The target is a universal stress protein from Chloroflexota.

Target sequence: MFKKILVPLDGSHLAEMAIPYALELASRFEAEITLLRVVQPPQLIMADVSGGVYAELLVEMRKQAENEARTYLKGLQGELRQQGYTVHAHLAEGEPVAEVILEVADGLDIDTIVMSTHGRSGLSRWVYGSVADKVLRQARVPVVLIRAGTQAEEPHVEKSNVEEAKEKTAVS

Starting minibinder: NKFSYKELKEEYKANLETFKKTKFESEEEFDEFFEAIIEALVKYFGFDYDEAREIFEEAYEEVMQ

Predicted starting complex, target first:
Amino acid sequence: MFKKILVPLDGSHLAEMAIPYALELASRFEAEITLLRVVQPPQLIMADVSGGVYAELLVEMRKQAENEARTYLKGLQGELRQQGYTVHAHLAEGEPVAEVILEVADGLDIDTIVMSTHGRSGLSRWVYGSVADKVLRQARVPVVLIRAGTQAEEPHVEKSNVEEAKEKTAVS
Amino acid sequence: NKFSYKELKEEYKANLETFKKTKFESEEEFDEFFEAIIEALVKYFGFDYDEAREIFEEAYEEVMQ
Repeated sequence: MFKKILVPLDGSHLAEMAIPYALELASRFEAEITLLRVVQPPQLIMADVSGGVYAELLVEMRKQAENEARTYLKGLQGELRQQGYTVHAHLAEGEPVAEVILEVADGLDIDTIVMSTHGRSGLSRWVYGSVADKVLRQARVPVVLIRAGTQAEEPHVEKSNVEEAKEKTAVS
Repeated sequence: NKFSYKELKEEYKANLETFKKTKFESEEEFDEFFEAIIEALVKYFGFDYDEAREIFEEAYEEVMQ
């Protein structure tokens, strides 16, 4: 029974291509949707070794990432609520991302996960489906896996991947 | 357009693989679940319903049978 849907997102349009599927499921099953953003702890790759400045920078980077993620989720939540859907926003922090997704799903009694196999380009395994593959293998609930942007094998321009995929699928 | 419909078939097959582990309560629940997937494609991605459904049936045969 599909009454509590989790939609993991990473701020990219590729991950957002899962949203239309969650909306149709919510309409048919009268479900509520939880939008999940997982923020990973910040890491400096080429940091100065001056410990005190380094620590303060990490704290500020973490705050900025959390604020960005919260603003992102609240914006999407508002848009979907205006369309009549029951939508919750959930911000989580941790790594690995797939384990955080599974822990949130268990903690919120989610009964369906709807997610894209694609997400941020070049920053994490999320882009190549490694997060989605782990979620699929370990989830205790149904997983709707969306291969968003399959025609976009790392395009140089990322604007409106959702719009691009929509145009390509419509032409087909 | 065959390019997008080929990709749609692969997407259906990937989803069907995930649904092999799903315990649907009835055949009607299974049908409604996949009807939602097709409607999302039609409504938000501009697919033709009959073609999207035909591709789903092809993918179903390849994965479930």

None of these binders has been made or assayed, and all structures and effects on binding are predictions.

## Variant 1: T22H + E39M

Applied to the starting design, T22H + E39M is predicted to stabilize the complex greatly. In the loop after the binder's first helix, His22 keeps the threonine's contact with target Pro142 and also reaches Val141, and the pose shifts. In the second helix, Met39 lies against target Glu24 as the glutamate did, but without a like charge. Broader loop contact and relief of repulsion are both plausible causes. This variant becomes the template, the best design so far, on which further replacements are made.

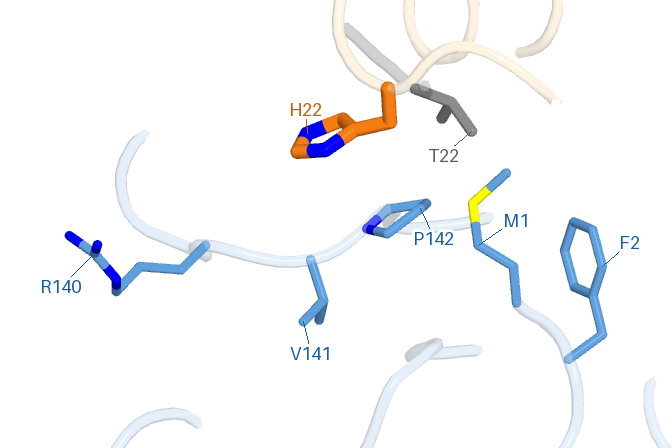
T22H beside target Arg140, Val141 and Pro142, with the old side chain in gray, the new one in orange and target residues in blue. Here and below, any dashes link polar atoms that lie close in one sampled model; the text goes by what most predictions agree on, which may be fewer bonds.

## Variant 2: A14I + T18S + F24Y

A14I + T18S + F24Y is predicted to be neutral, and the template is kept. In the binder's first helix, Ile14 gains a contact with target Leu145, while Ser18 exchanges packing against target Pro142 for a hydrogen bond to the Val143 backbone. Binder loop residue Tyr24 adds target Pro142 to its neighbors. These gains may be offset by binder Phe19 losing target Met1 and Val144.

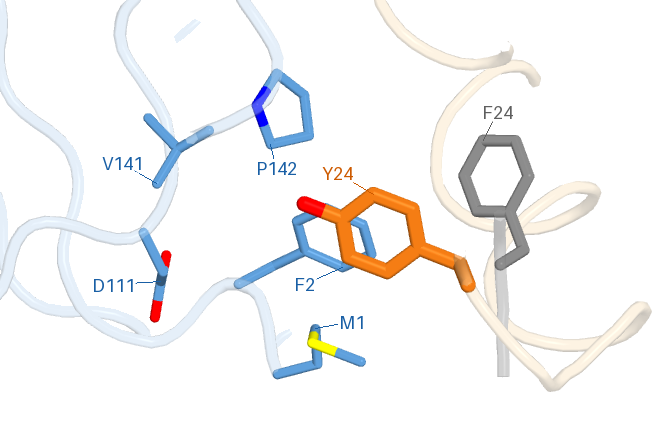
F24Y with target Met1, Phe2 and Pro142.

## Variant 3: E7H + F19Y + F45Y

With E7H + F19Y + F45Y, predicted affinity is lower. In the template's first helix, Phe19 sits among the nonpolar target residues Met1, Phe2, Pro142 and Val144. Tyr19 retains only Pro142, suggesting that a hydroxyl suits this patch poorly. Binder His7 meets target Arg147 but gives up the glutamate's hydrogen bond to Thr150. A new hydrogen bond from binder Tyr45 to the backbone of target Met17 apparently does not compensate.

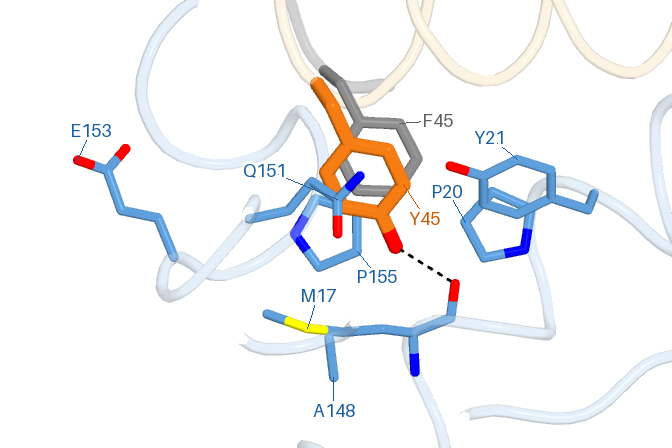
F45Y among target Met17, Pro20, Tyr21 and Gln151.

## Variant 4: E25D + E32D

E25D + E32D is computed to be unfavorable. Both replacements keep the charge and shorten the side chain. Binder loop position 25 only grazes target Met1 in either form. In the second helix, Asp32 still meets target Phe29 but lacks the salt bridge to Arg28. The pose also shifts, and binder Glu7 and Glu11 lose their hydrogen bonds to target Thr150 and Tyr21, so the cost may arise away from the replaced residues.

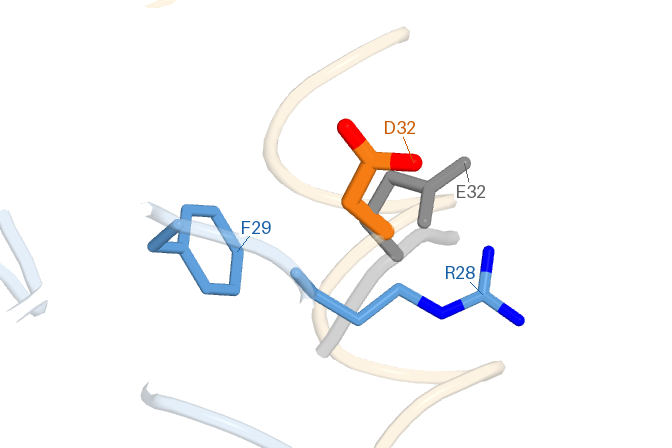
E32D next to target Arg28 and Phe29.

## Variant 5: F19Y + F33L

F19Y + F33L is predicted to be strongly deleterious. Phe33, on the binder's second helix, contacts target Phe2, Leu25, Phe29 and Val144, whereas the smaller leucine reaches only Phe2 and Leu25. Binder Tyr19 forms a hydrogen bond to the backbone of target Val143 but again loses most of its nonpolar partners. Together the replacements probably loosen the hydrophobic center of the interface.

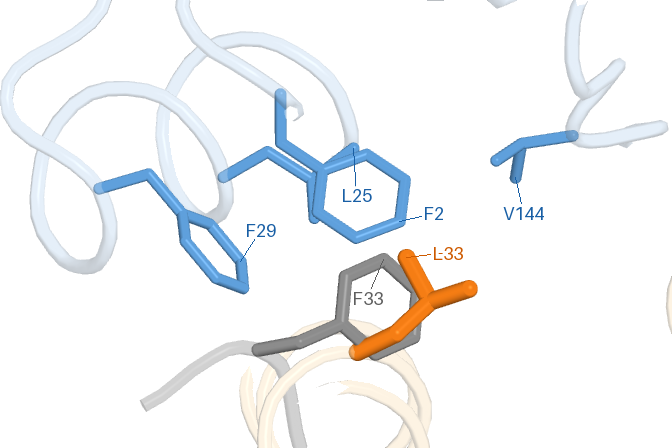
F33L with target Phe2, Leu25, Phe29 and Val144.

## Variant 6: F3L + E7K + A36N

Predicted affinity for F3L + E7K + A36N is far lower. The variant cannot be placed reliably on the target, so only the template's contacts offer clues. There, binder Phe3, in the N-terminal loop, touches target Arg147 and Ala148, and binder Glu7 bonds to target Thr150. Ala36, in the second helix, lies against target Glu24 and Leu25. Lysine may be repelled by Arg147, and asparagine may be too bulky for the alanine's site.

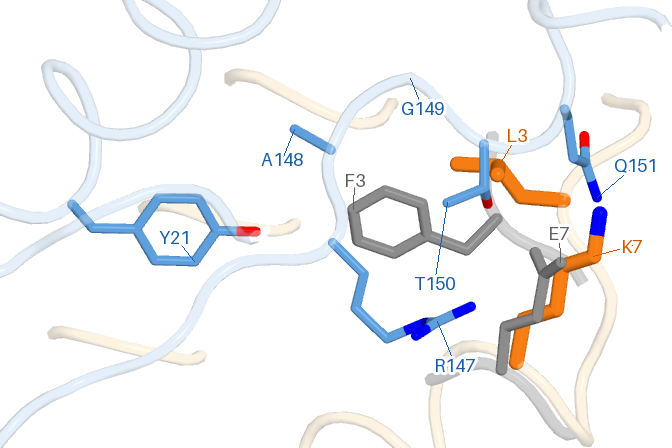
F3L and E7K near target Arg147, Ala148 and Thr150, with the variant laid onto the template's pose.

## Variant 7: F33V + L41R + F45A

F33V + L41R + F45A leaves predicted affinity essentially unchanged and is not carried forward. All three positions lie in the binder's second helix. Val33 loses target Val144, which binder Ile37 now reaches in a shifted pose, and Ala45 gives up target Met17, Pro20 and Tyr21. Binder Arg41 stays against target Tyr21 and adds hydrogen bonds to it and to the Arg147 backbone. The new interactions may balance the loss of two aromatic rings.

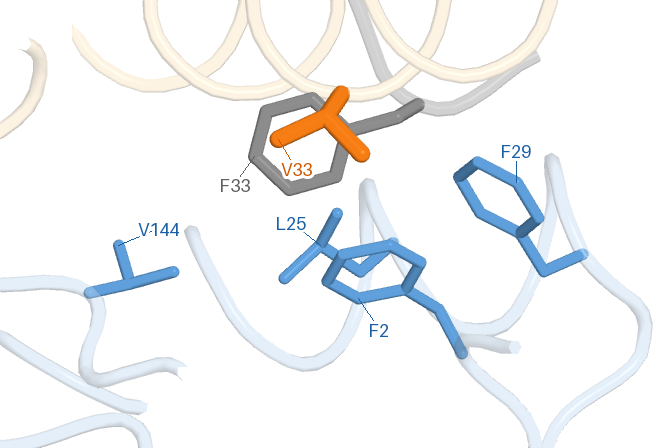
F33V facing target Phe2, Leu25, Phe29 and Val144.

## Variant 8: T18S + H22N + K23G

T18S + H22N + K23G is predicted to destabilize the complex severely. The local contacts do not explain this well, since binder Ser18 and Asn22 gain hydrogen bonds to the target backbone at Val143 and Val141, and binder Lys23 only brushes target Met1 in the template. Glycine may make the loop too flexible. Farther away, binder Glu7 and Glu11 lose their bonds to target Thr150 and Tyr21.

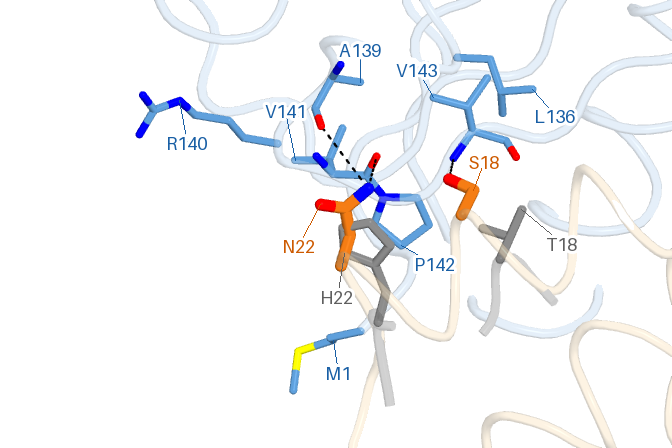
H22N and T18S along target Val141, Pro142 and Val143.

## Variant 9: F3L + T18S + E29I

F3L + T18S + E29I is computed to be highly unfavorable, and no dependable arrangement of the complex emerges. In the template, Glu29 of the second helix rests against target Met1, Phe2 and Phe29, while binder Phe3 and Thr18 touch the target around Arg147 and at Pro142, respectively. Isoleucine might seem suited to the nonpolar neighbors of position 29, but its branched shape could fit less well than a flexible glutamate. No single replacement can be blamed.

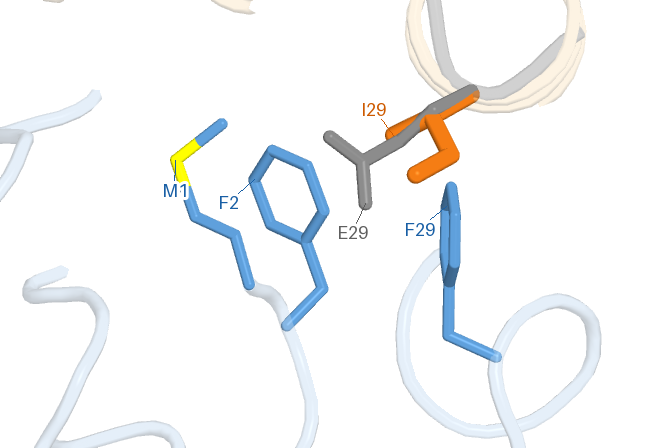
E29I near target Met1, Phe2 and Phe29, with the variant superimposed on the template's pose.

## Variant 10: H22N + M39E

For H22N + M39E, predicted affinity is much lower. Binder Asn22 only skims target Arg140, Val141 and Pro142, whereas histidine sits against the latter two. Restoring binder Glu39 creates a salt bridge with target Arg28 but returns a negative charge to the vicinity of target Glu24. The result supports the interpretation of variant 1, although the two positions again change together.

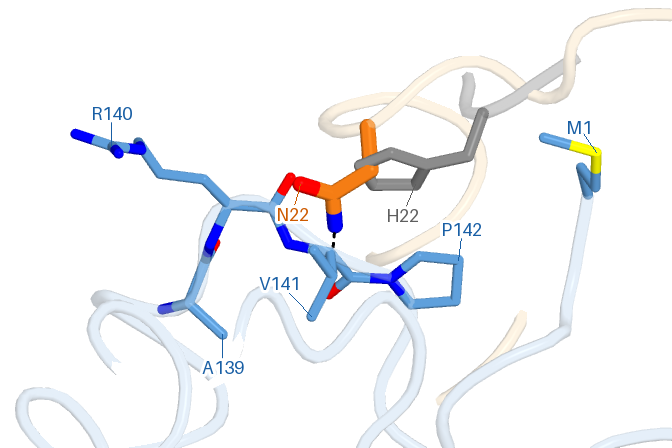
H22N beside target Arg140, Val141 and Pro142.

## Variant 11: F19Y + E32V + F33I

F19Y + E32V + F33I is predicted to be severely deleterious, and the binder's position is too uncertain for new contacts to be described. The replacements alter both binder phenylalanines that share target Phe2 and Val144, and remove the charge that pairs with target Arg28. Adjacent β-branched residues, which generally favor helices less, may also weaken the second helix.

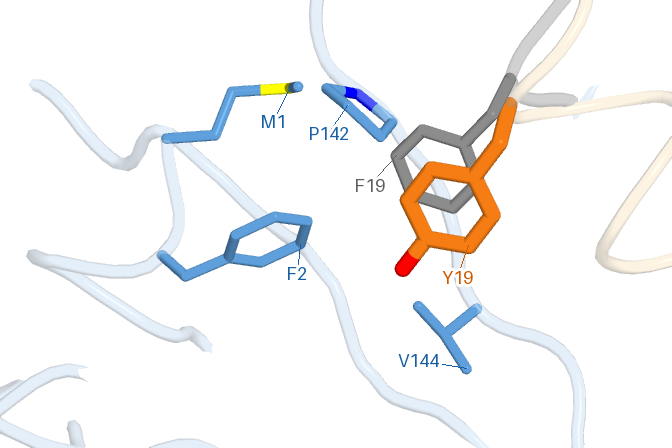
F19Y among target Met1, Phe2, Pro142 and Val144, with the variant laid onto the template's pose.

## Variant 12: E35D + A36Q

A large destabilization of the complex is predicted for E35D + A36Q, with no trustworthy binding geometry. In the template's second helix, Glu35 lies along target Arg28, and Ala36 faces target Glu24 and Leu25. As in variant 6, a larger polar residue replaces the alanine, suggesting that the two helices approach too closely to admit one. The shorter Asp35 may also contribute.

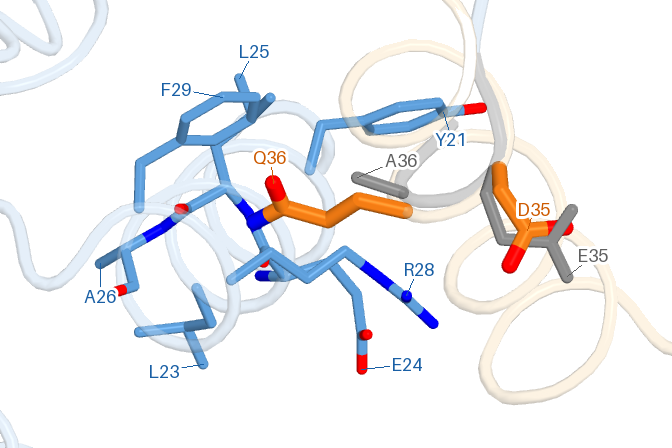
A36Q and E35D opposite target Glu24, Leu25 and Arg28, with the variant placed in the template's pose.

## Variant 13: F19Y + F33W

F19Y + F33W is computed to be very unfavorable. Binder Trp33 keeps target Phe2, Leu25 and Val144 and exchanges Phe29 for Pro142, while binder Tyr19 has no persistent contact with the target. The larger indole may intrude on the space that position 19 normally fills, so added bulk does not rescue the tyrosine.

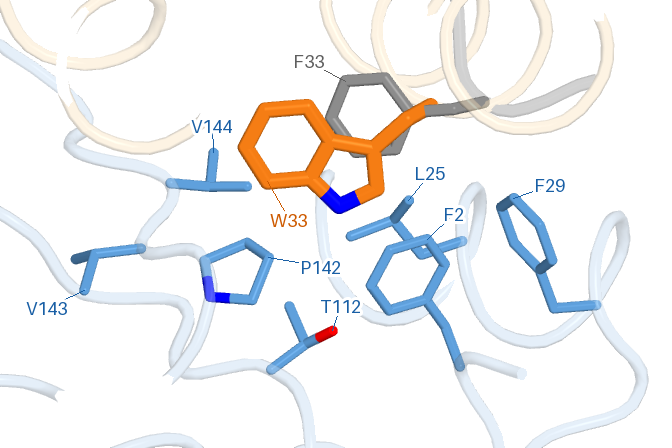
F33W with target Phe2, Leu25, Phe29, Pro142 and Val144.

## Variant 14: E11L + F19N

E11L + F19N lowers predicted affinity. Glu11, in the binder's first helix, forms hydrogen bonds to target Tyr21 and the Arg147 backbone; leucine can form neither and makes only glancing contact. Binder Asn19 bonds to the backbone of target Val143 but leaves the nonpolar patch, and the pose shifts. Each replacement appears to bring the opposite polarity to the one its site favors.

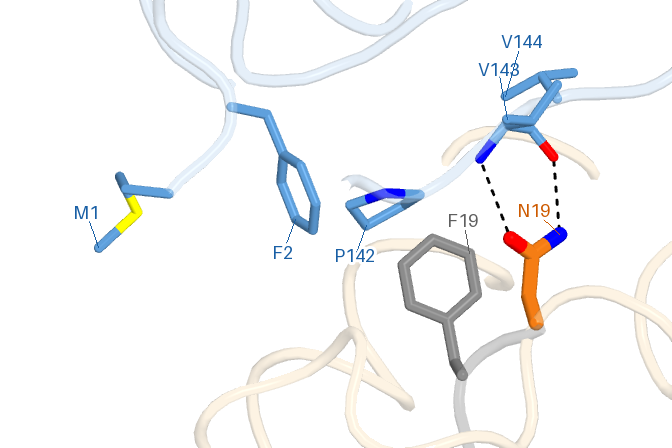
F19N near target Met1, Phe2, Pro142, Val143 and Val144.

## Variant 15: F24Y + E25V + E32A

F24Y + E25V + E32A is predicted to destabilize the complex substantially. In the binder loop, Tyr24 loses target Phe2, while Val25 settles against Met1 and Phe2. Binder Ala32 touches target Arg28 and Phe29 but cannot form a salt bridge. The pose shifts and binder Phe19 loses target Met1 and Val144. That loss also occurs in the neutral variant 2, so it is at most a partial explanation.

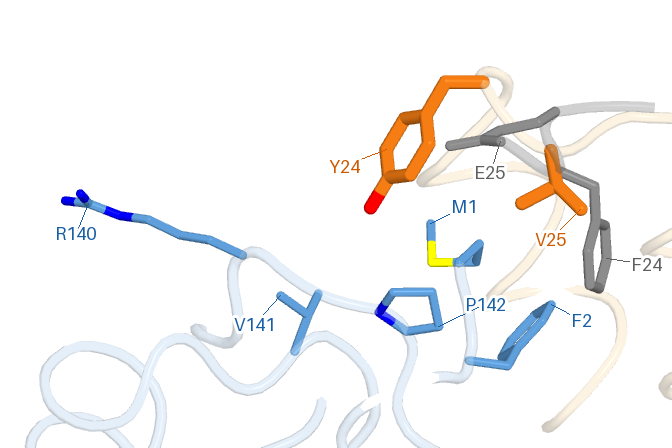
F24Y and E25V by target Met1 and Phe2, with the template binder laid onto the new pose.

## Variant 16: N1S + F3L + E32A

N1S + F3L + E32A is predicted to be beneficial, and this variant becomes the template. At the binder's N-terminus, Ser1 makes marginal contact with target Ala152, and Leu3 keeps target Arg147 while releasing Ala148. Binder Ala32 stays against target Phe29 without the salt bridge to Arg28. These contacts do not account for the gain, though alanine's preference for helices may help. F3L and E32A both occur earlier in strongly unfavorable combinations, which shows how little a combined result says about each member.

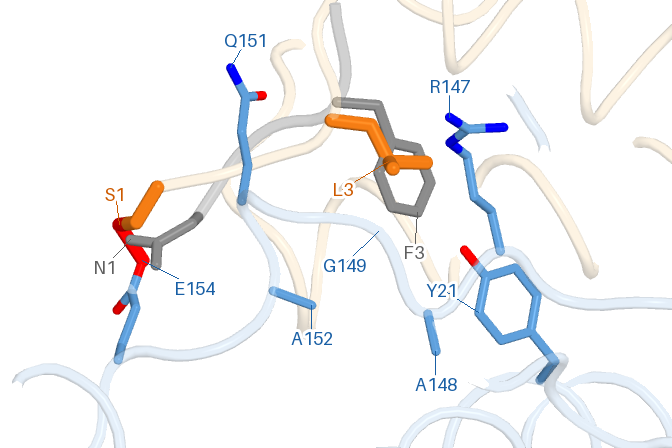
F3L and N1S near target Arg147, Ala148 and Ala152.

## Variant 17: T18S + F47Y

Relative to the new template, T18S + F47Y is computed to be unfavorable. Binder Thr18 here both touches target Pro142 and bonds to the Val143 backbone; serine, lacking the methyl group, keeps only the bond. The hydrogen bond from binder Glu11 to target Tyr21 is also among the contacts lost. Binder loop position 47 has no lasting target contact in either form, making T18S the likelier cause, although an indirect effect of Tyr47 remains possible.

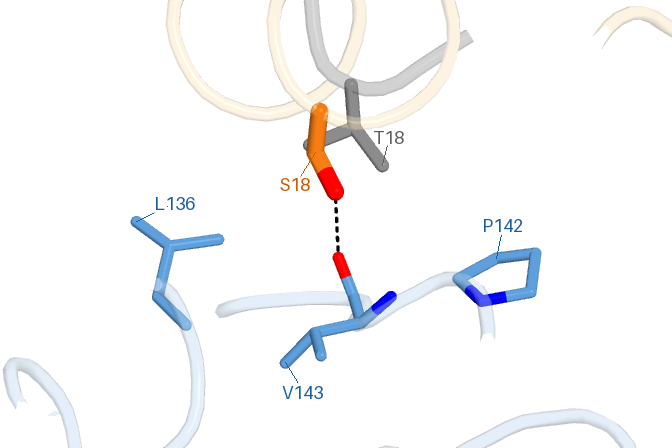
T18S with target Leu136, Pro142 and Val143.

## The resulting design

The best design overall is variant 16, which carries N1S + F3L + T22H + E32A + E39M and has a far higher predicted affinity than the starting design.

Final sequence: SKLSYKELKEEYKANLETFKKHKFESEEEFDAFFEAIIMALVKYFGFDYDEAREIFEEAYEEVMQ

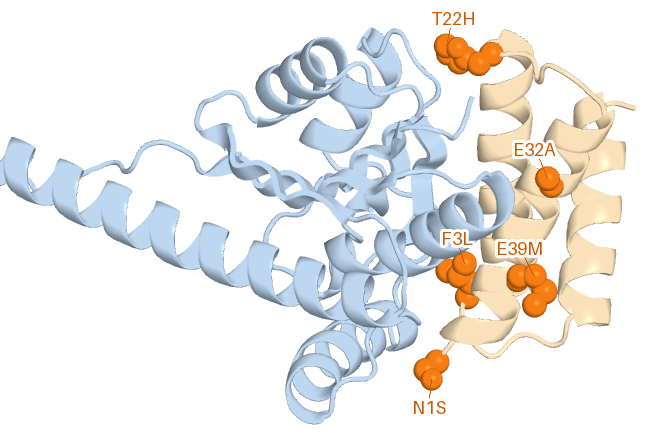
The whole final complex, with the target in pale blue, the binder in pale orange and the side chains that differ from the start as orange spheres.

The predictions favor a binder that covers the target's nonpolar surface of Met1, Phe2, Leu25, Phe29, Pro142 and Val144, chiefly through binder Phe19, Phe24 and Phe33. Phenylalanine at position 19 is the most consistent preference, since every variant with tyrosine or asparagine there fares worse, though always alongside other replacements. Positions 33 and 45 appear more tolerant, accepting smaller residues in one neutral combination that includes Arg41.

Along the target segment from Val141 to Arg147, the favored binder offers histidine at position 22 for packing, threonine at 18 for both packing and hydrogen bonding, and Asn15 and Glu11 as partners for the backbone. Binder Glu11 also bonds to target Tyr21, while binder Glu7 and Glu10 form salt bridges with target Arg147. Against the target helix bearing Glu24, the preferred design has a small alanine at position 36, an uncharged methionine at 39 and a complementary lysine at 43; a salt bridge from position 32 is dispensable.

The predictions disfavor combinations that add polarity at binder position 19, enlarge position 36, put asparagine at 22, strip the hydrogen bonds from 11 or return an acid to 39. They also suggest that an extra hydrogen bond to the target backbone seldom repays the loss of nonpolar packing.